# Nanobody Recognition of an Actinomycete Antitoxin

The target is an antitoxin from Actinomycetes; the sequence shown may be one domain of it.

Target sequence: MTTLPLAEARNNLSKIVDEVERTHDAVTITRNGRPSAVVISVDDYESMMETFALLDSPEEQASLARAKEEYERGDVVTGDEMAELMRERARRETET

Starting nanobody, numbered sequentially along the chain: EVQLVESGGGLVQAGGSLRLSCVASGIDIEFFLMAWYRQPPGNERDWVATIMFDETKYADSVKGRFTVSRDNAKNTLYLQMNSLEPEDTATYYCWDNLRNIWGQGTLVTVSS

Every structure and every effect on binding described here was computed by a structure prediction model judging the interface; none was measured.

## 1. E30Q

The first mutant carried one replacement in CDR1, E30Q, and was predicted to bind about as well as the parent, which was kept. Glutamine is close to glutamate in size but has no charge. Neither side chain steadily touched the target, which fits the small effect. Elsewhere, the binder's Phe53 gained packing on the target's Tyr45, while its Asn97 and Arg99 each lost a hydrogen bond, to Thr51 and to the backbone of Thr23.

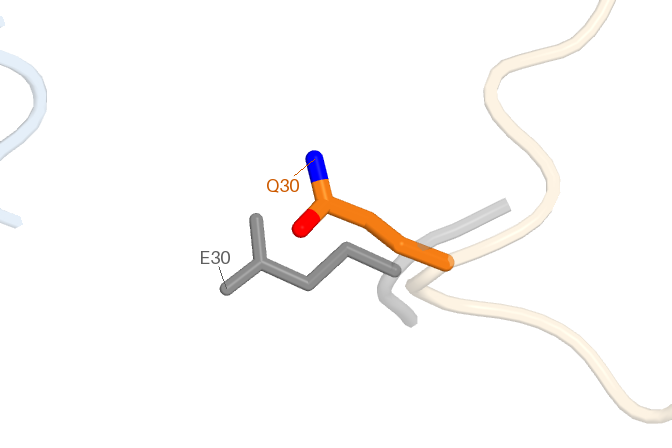
Close-up of E30Q, with the old side chain in gray and the new one in orange; no target residue, which would be blue, is close enough to be drawn. In every panel, a dashed line is a polar contact in that particular model; only those that persist from model to model count as bonds in the text.

## 2. G26T, F32L, N97K, L98I

This mutant combined two CDR1 replacements, G26T and F32L, with two in CDR3, N97K and L98I. Binding was predicted to weaken strongly, and the parent stayed. In the parent, Phe32 packed on the target's His24, Asp25, Ala26, Ile40 and Met48, and Leu98 on Asp44 and Met48. Asn97 hydrogen-bonded to Thr51, and its backbone to Lys68. The mutant could not be placed reliably, so its new contacts are unknown. One plausible problem is that Lys97 brought a positive charge near the target's Lys68, but the four replacements were not separated.

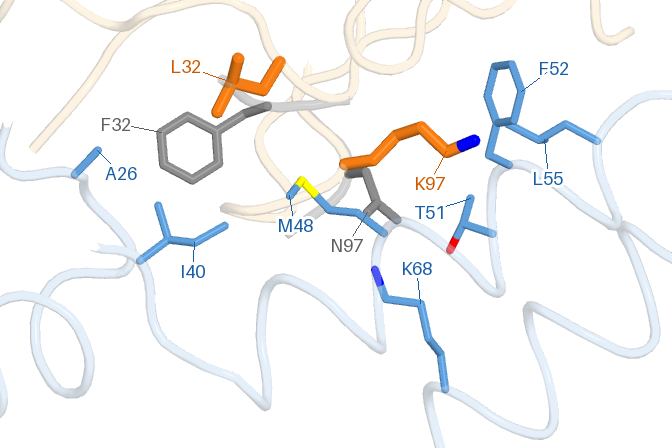
Close-up of N97K and F32L, the mutant laid onto the parent's pose, with target residues including Ala26, Ile40, Met48, Thr51 and Lys68.

## 3. F31Y, F32E, L33A, N97Q

Three neighbours in CDR1 changed here, through F31Y, F32E and L33A, along with N97Q in CDR3. The mutant was predicted to bind far more weakly and was dropped. The parent's Phe31 packed on the target's Val38, Phe32 on a largely apolar patch around Ala26, Ile40 and Met48, and Leu33 on Met48, Thr51 and Phe52. No trustworthy arrangement emerged for the mutant. F32E put a charge where an aromatic ring had been and L33A removed bulk, so lost apolar packing is a likely reason, though no single replacement can be blamed.

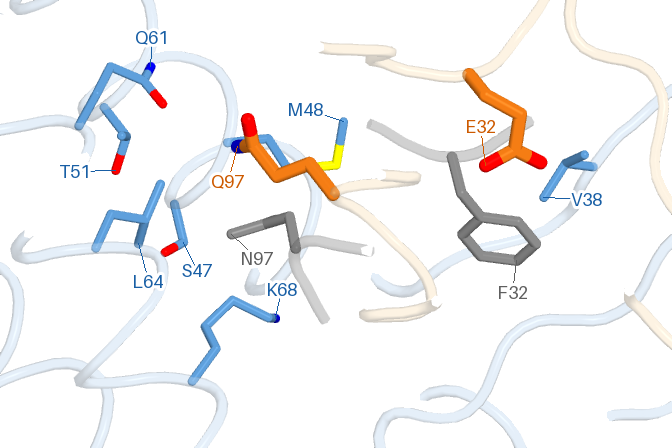
Close-up of N97Q and F32E, with target residues including Val38, Ser47, Met48, Thr51 and Lys68.

## 4. F53G

F53G, a single replacement in CDR2, was predicted to weaken binding plainly, so the parent was retained. Phe53 had no steady contact with the target, and Gly53, lacking a side chain, had none either. The visible losses were in CDR3, where the binder's Arg99 gave up its packing on the target's His24 and its hydrogen bond to the backbone of Thr23. The contacts do not show how a change at position 53 led to those losses.

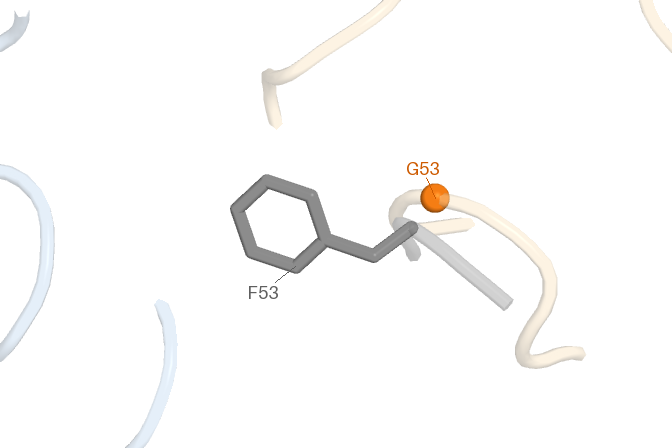
Close-up of F53G; no target residue is close enough to be drawn.

## 5. I27A, L33I, E55L, K57R

I27A and L33I in CDR1 were joined by E55L and K57R in CDR2. Predicted binding fell sharply, and the parent remained in place. In the parent, Leu33 packed on the target's Met48, Thr51 and Phe52, Glu55 packed on Phe52, and Lys57 both packed on Phe52 and hydrogen-bonded to its backbone. Ile27 made only slight contact with Asp25. The mutant's pose was too uncertain to read. K57R kept the positive charge and E55L offered an apolar side chain to Phe52, so the contacts do not single out a culprit.

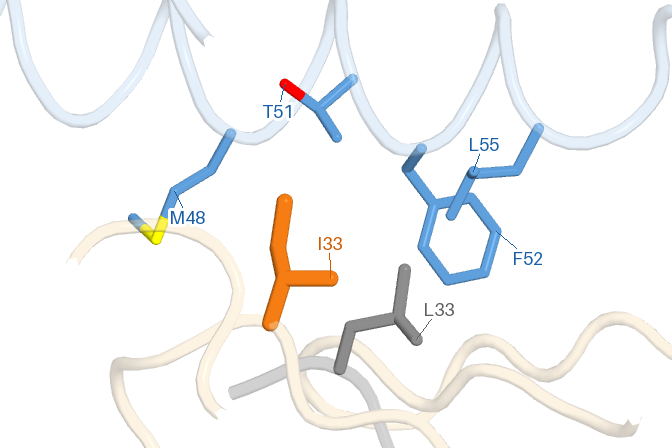
Close-up of L33I, with target residues Met48, Thr51, Phe52 and Leu55.

## 6. L33W, M52L

With L33W in CDR1 and M52L in CDR2, the mutant was predicted to lose much of its binding, and the parent was kept. Both parental side chains lay against the target's helices: Leu33 on Met48, Thr51 and Phe52, and Met52 on Met48, Met49 and Phe52. The mutant gave no dependable pose. Tryptophan is much larger than leucine, so crowding at position 33 is a reasonable suspicion, but the pair was tested only together.

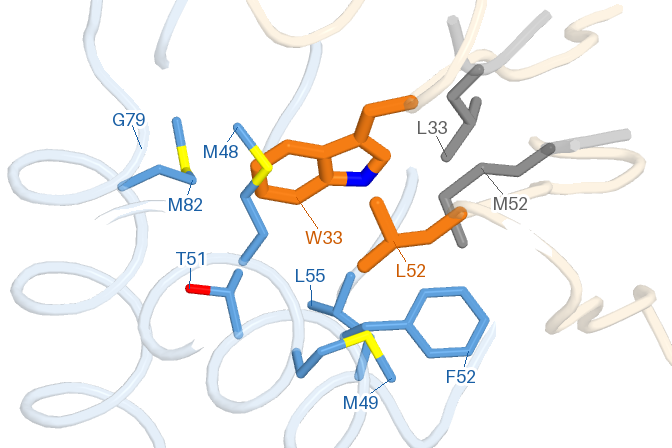
Close-up of L33W and M52L, with target residues including Met48, Met49, Thr51, Phe52 and Leu55.

## 7. R99L

R99L, alone in CDR3, was predicted to weaken binding plainly, leaving the parent unchanged. Arg99 had hydrogen-bonded to the backbones of the target's Thr23 and His24 and packed on His24. Leucine has neither the charge nor the hydrogen-bonding groups of arginine, so losing those polar contacts probably accounts for the drop. The new side chain's own position was not predicted with confidence.

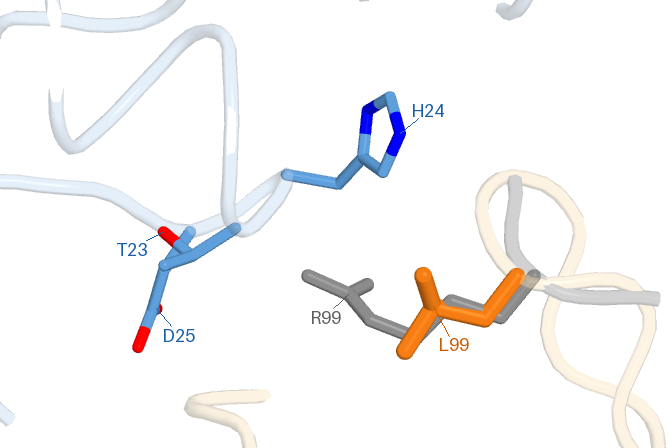
Close-up of R99L, the mutant laid onto the parent's pose, with target residues Thr23, His24 and Asp25.

## 8. M52L, N97Q

M52L in CDR2 and N97Q in CDR3 were together predicted to strengthen binding, and this mutant became the new parent. Leu52 kept the packing of Met52 on the target's Met48, Met49 and Phe52. Gln97 hydrogen-bonded to Ser47 as well as Thr51, though the backbone bond to Lys68 was gone. The binder's Phe53 gained packing on Tyr45, while Arg99 lost its contacts with Thr23 and the side chain of His24. Glutamine's longer amide side chain may have helped by engaging Ser47, but neither replacement was tested alone here.

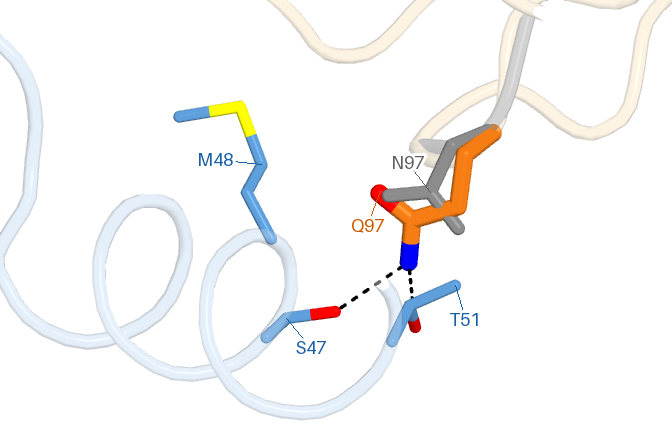
Close-up of N97Q, the old binder laid onto the new pose, with target residues Ser47, Met48 and Thr51.

## 9. G26A

A single methyl group was added in CDR1 by G26A. It was predicted to weaken binding plainly, and the parent stayed. Neither Gly26 nor Ala26 of the binder steadily touched the target, yet the whole pose shifted. Position 26 may therefore matter for the loop's shape rather than for direct contact, although the contacts alone cannot establish this.

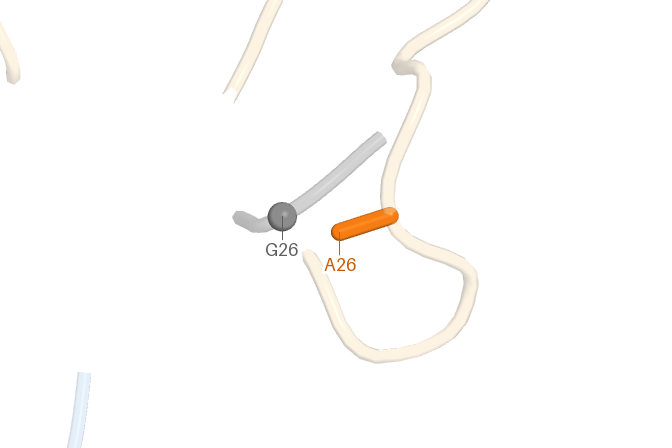
Close-up of G26A, the old binder laid onto the new pose; no target residue is close enough to be drawn.

## 10. F31V, L98V

F31V in CDR1 and L98V in CDR3 both introduced a smaller apolar side chain. The mutant was predicted to bind far more weakly, so the parent was not replaced. Val31 still packed on the target's Val38, and Val98 still packed on Met48 but no longer on Asp44. The pose shifted, and two contacts vanished elsewhere: the binder's Asp28 on Met1, and the hydrogen bond from Gln97 to Ser47. Reduced apolar bulk is a likely cause, with the two positions' shares unknown.

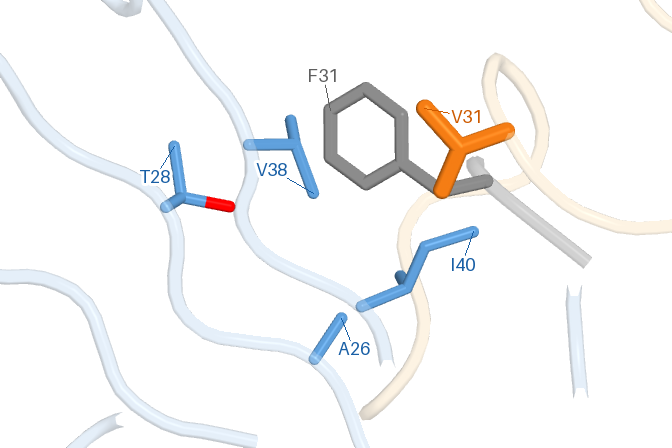
Close-up of F31V, with target residues Ala26, Thr28, Val38 and Ile40.

## 11. G26R, D28S

Two CDR1 replacements, G26R and D28S, were predicted to weaken binding plainly, and the parent was carried on. Arg26 found no steady partner on the target. At position 28, aspartate had packed on the target's Met1 and hydrogen-bonded to its backbone; serine, smaller and uncharged, kept only the packing. That lost bond may have contributed, but so may the bulky arginine at position 26.

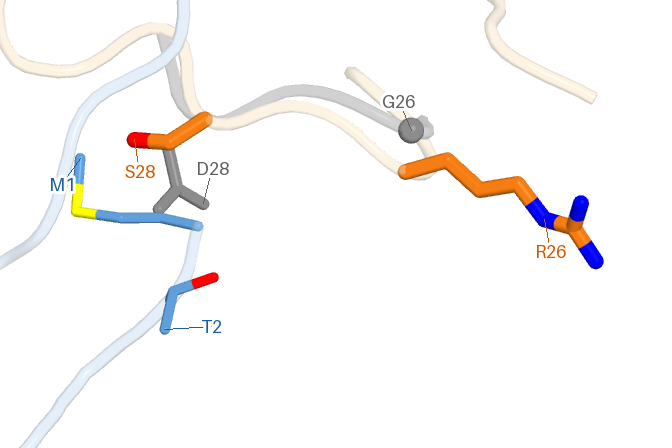
Close-up of D28S and G26R, with target residues Met1 and Thr2.

## 12. E30Q

E30Q was tried again, now on the parent carrying Leu52 and Gln97. This time it was predicted to strengthen binding, and the mutant became the new parent. As before, neither Glu30 nor Gln30 steadily touched the target, so the contacts do not explain the gain. The lesson is one of context: the same replacement had made almost no difference in the starting design.

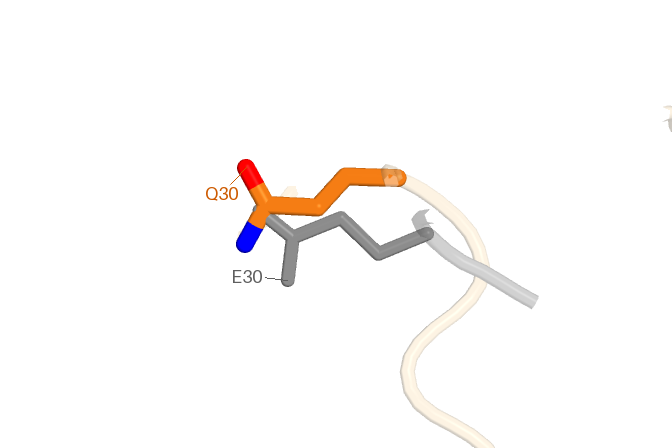
Close-up of E30Q; no target residue is close enough to be drawn.

## 13. G26R, F31L, K57Y, Q97Y

This mutant spanned all three loops, with G26R and F31L in CDR1, K57Y in CDR2 and Q97Y in CDR3. A large loss of binding was predicted, and the parent held its place. In that parent, Phe31 packed on the target's Ala26 and Val38, and Gln97 hydrogen-bonded to Ser47 and Thr51. Lys57 formed a salt bridge with Asp56 and hydrogen bonds to the backbones of Phe52 and Ala53. The mutant's pose was unreliable. Tyrosine cannot supply lysine's positive charge to Asp56, which is one probable cost among four untested separately.

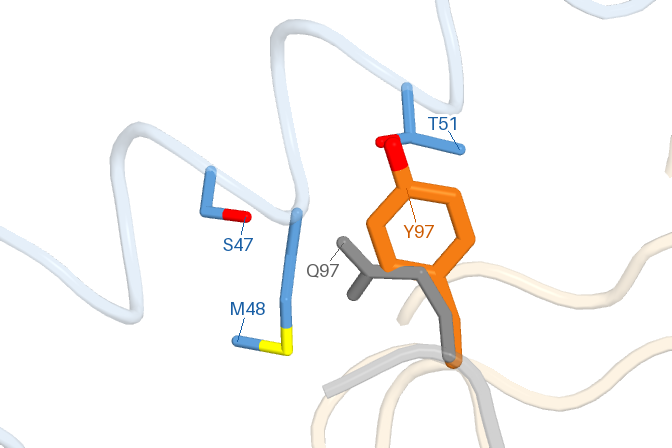
Close-up of Q97Y, the mutant laid onto the parent's pose, with target residues Ser47, Met48 and Thr51.

## 14. D28Y, F53G

D28Y in CDR1 was paired with F53G in CDR2, and the mutant was predicted to bind much more weakly. The parent was kept. Asp28 had no steady contact in this parent, whereas Phe53 packed on the target's Tyr45. Glycine could not replace that aromatic contact, a possible part of the loss. Where Tyr28 would settle could not be predicted with confidence.

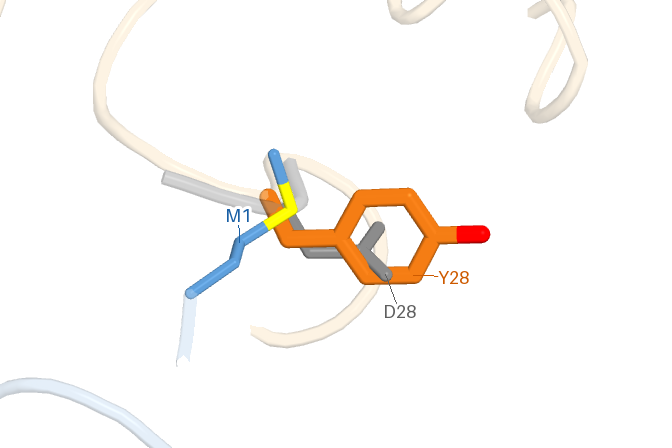
Close-up of D28Y, the mutant laid onto the parent's pose, with target residue Met1.

## 15. D28Y, F53G, E55M, L98F

The same pair, D28Y and F53G, was combined with E55M in CDR2 and L98F in CDR3. Binding was predicted to strengthen, and this mutant became the new parent. The pose shifted. Tyr28 packed on the target's Thr28 and Pro35, Met55 kept the packing on Phe52, and Phe98 spread over Asp25, Ala26, Ile40 and Asp44. The binder's Phe31 gained Pro35 and Ser36, and Ile27 gained Met1, outweighing in the prediction the loss of Phe53's packing and of hydrogen bonds from Gln97 and Arg99. Compared with the previous mutant, adding E55M and L98F together reversed the outcome. Larger apolar or aromatic surface is a plausible reason, but their separate shares are unknown.

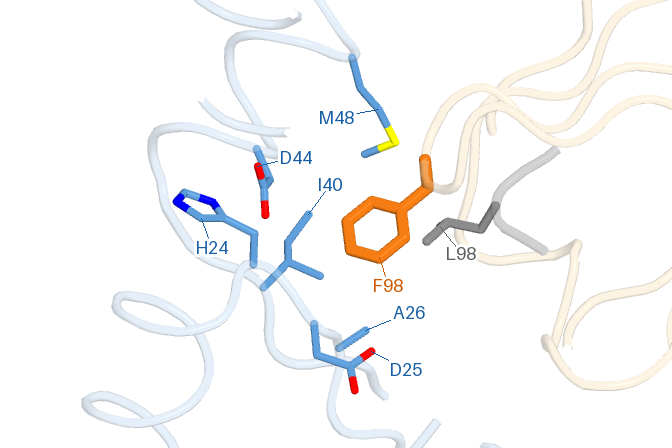
Close-up of L98F, with target residues His24, Asp25, Ala26, Ile40, Asp44 and Met48.

## 16. F31Y, R99Y

F31Y in CDR1 and R99Y in CDR3 were predicted to weaken binding strongly, and the parent was retained. Phe31 now packed on the target's Pro35, Ser36, Ala37 and Val38, while Arg99 formed a salt bridge with Asp25. The mutant had no reliable pose. R99Y removed the positive charge facing Asp25, a likely cost, and F31Y added a polar hydroxyl to a ring in a mostly apolar setting. The two effects were not separated.

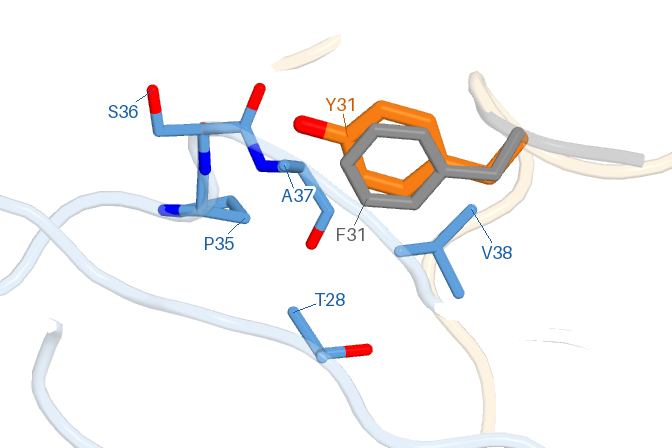
Close-up of F31Y, the mutant laid onto the parent's pose, with target residues Thr28, Pro35, Ser36, Ala37 and Val38.

## 17. Q97H

Q97H, a single replacement in CDR3, was predicted to weaken binding strongly, so the parent was unchanged. Gln97 had packed on the target's Met48 and Thr51. His97 hydrogen-bonded to Thr51 and packed on Leu64 instead, and the binder's Ile27 lost Met1. Histidine's ring differs in shape from glutamine's flexible chain and may have fitted less well beside Met48, but the size of the loss exceeds what these contacts explain.

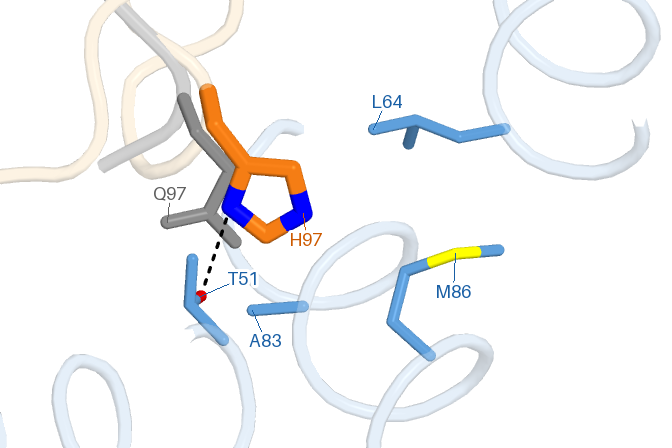
Close-up of Q97H, the old binder laid onto the new pose, with target residues including Thr51 and Leu64.

## The final design

The best design overall was the mutant from trial 15, which combined D28Y, E30Q, M52L, F53G, E55M, N97Q and L98F. It was predicted to bind far more strongly than the starting nanobody.

Final design: EVQLVESGGGLVQAGGSLRLSCVASGIYIQFFLMAWYRQPPGNERDWVATILGDMTKYADSVKGRFTVSRDNAKNTLYLQMNSLEPEDTATYYCWDQFRNIWGQGTLVTVSS

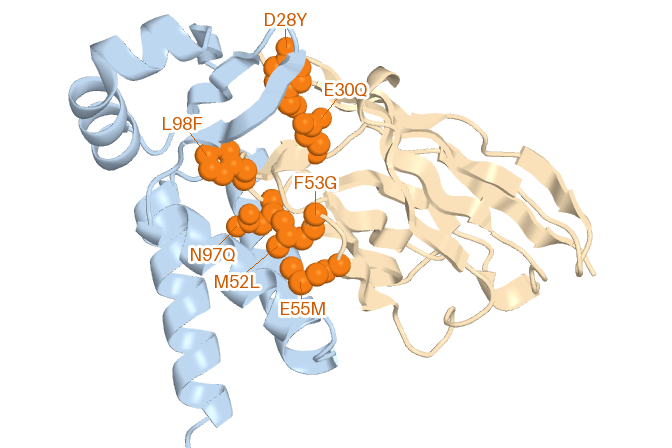
The whole final complex, with the target in pale blue, the binder in pale orange, and the side chains that differ from the start shown as orange spheres.

## What this target wants from a binder

The predictions favor an apolar core against the target's helical Met48, Thr51, Phe52 and Leu55. Leu33 and Leu52 serve it in the final design, with Met55 on Phe52. At position 33, alanine, isoleucine and tryptophan all appeared in much weaker mutants, always with companions, so keeping leucine is the cautious choice. Leucine at 52 appeared in both a weaker and a stronger combination.

Against the target's strands, aromatic side chains look best. Phe31 and Phe32 are worth keeping: every mutant that altered either was predicted to be far weaker, though none tested one alone. Phenylalanine at 98 belonged to a favorable combination, while isoleucine and valine there did not. Tyr28 appears useful only in the right surroundings.

Polar contacts need matching partners. Arg99 suits Asp25, and leucine alone in its place was predicted to cost binding. Lys57 pairs with Asp56, and its replacements fared poorly, though only in groups. At position 97, glutamine is favored within the later designs, and histidine alone was strongly unfavorable.

The predictions advise against replacing Gly26: alanine alone weakened binding, and larger residues appeared only in weaker mutants. They also warn against carrying a verdict from one background to another. E30Q went from neutral to helpful, and F53G, harmful alone, was tolerated within the best combination.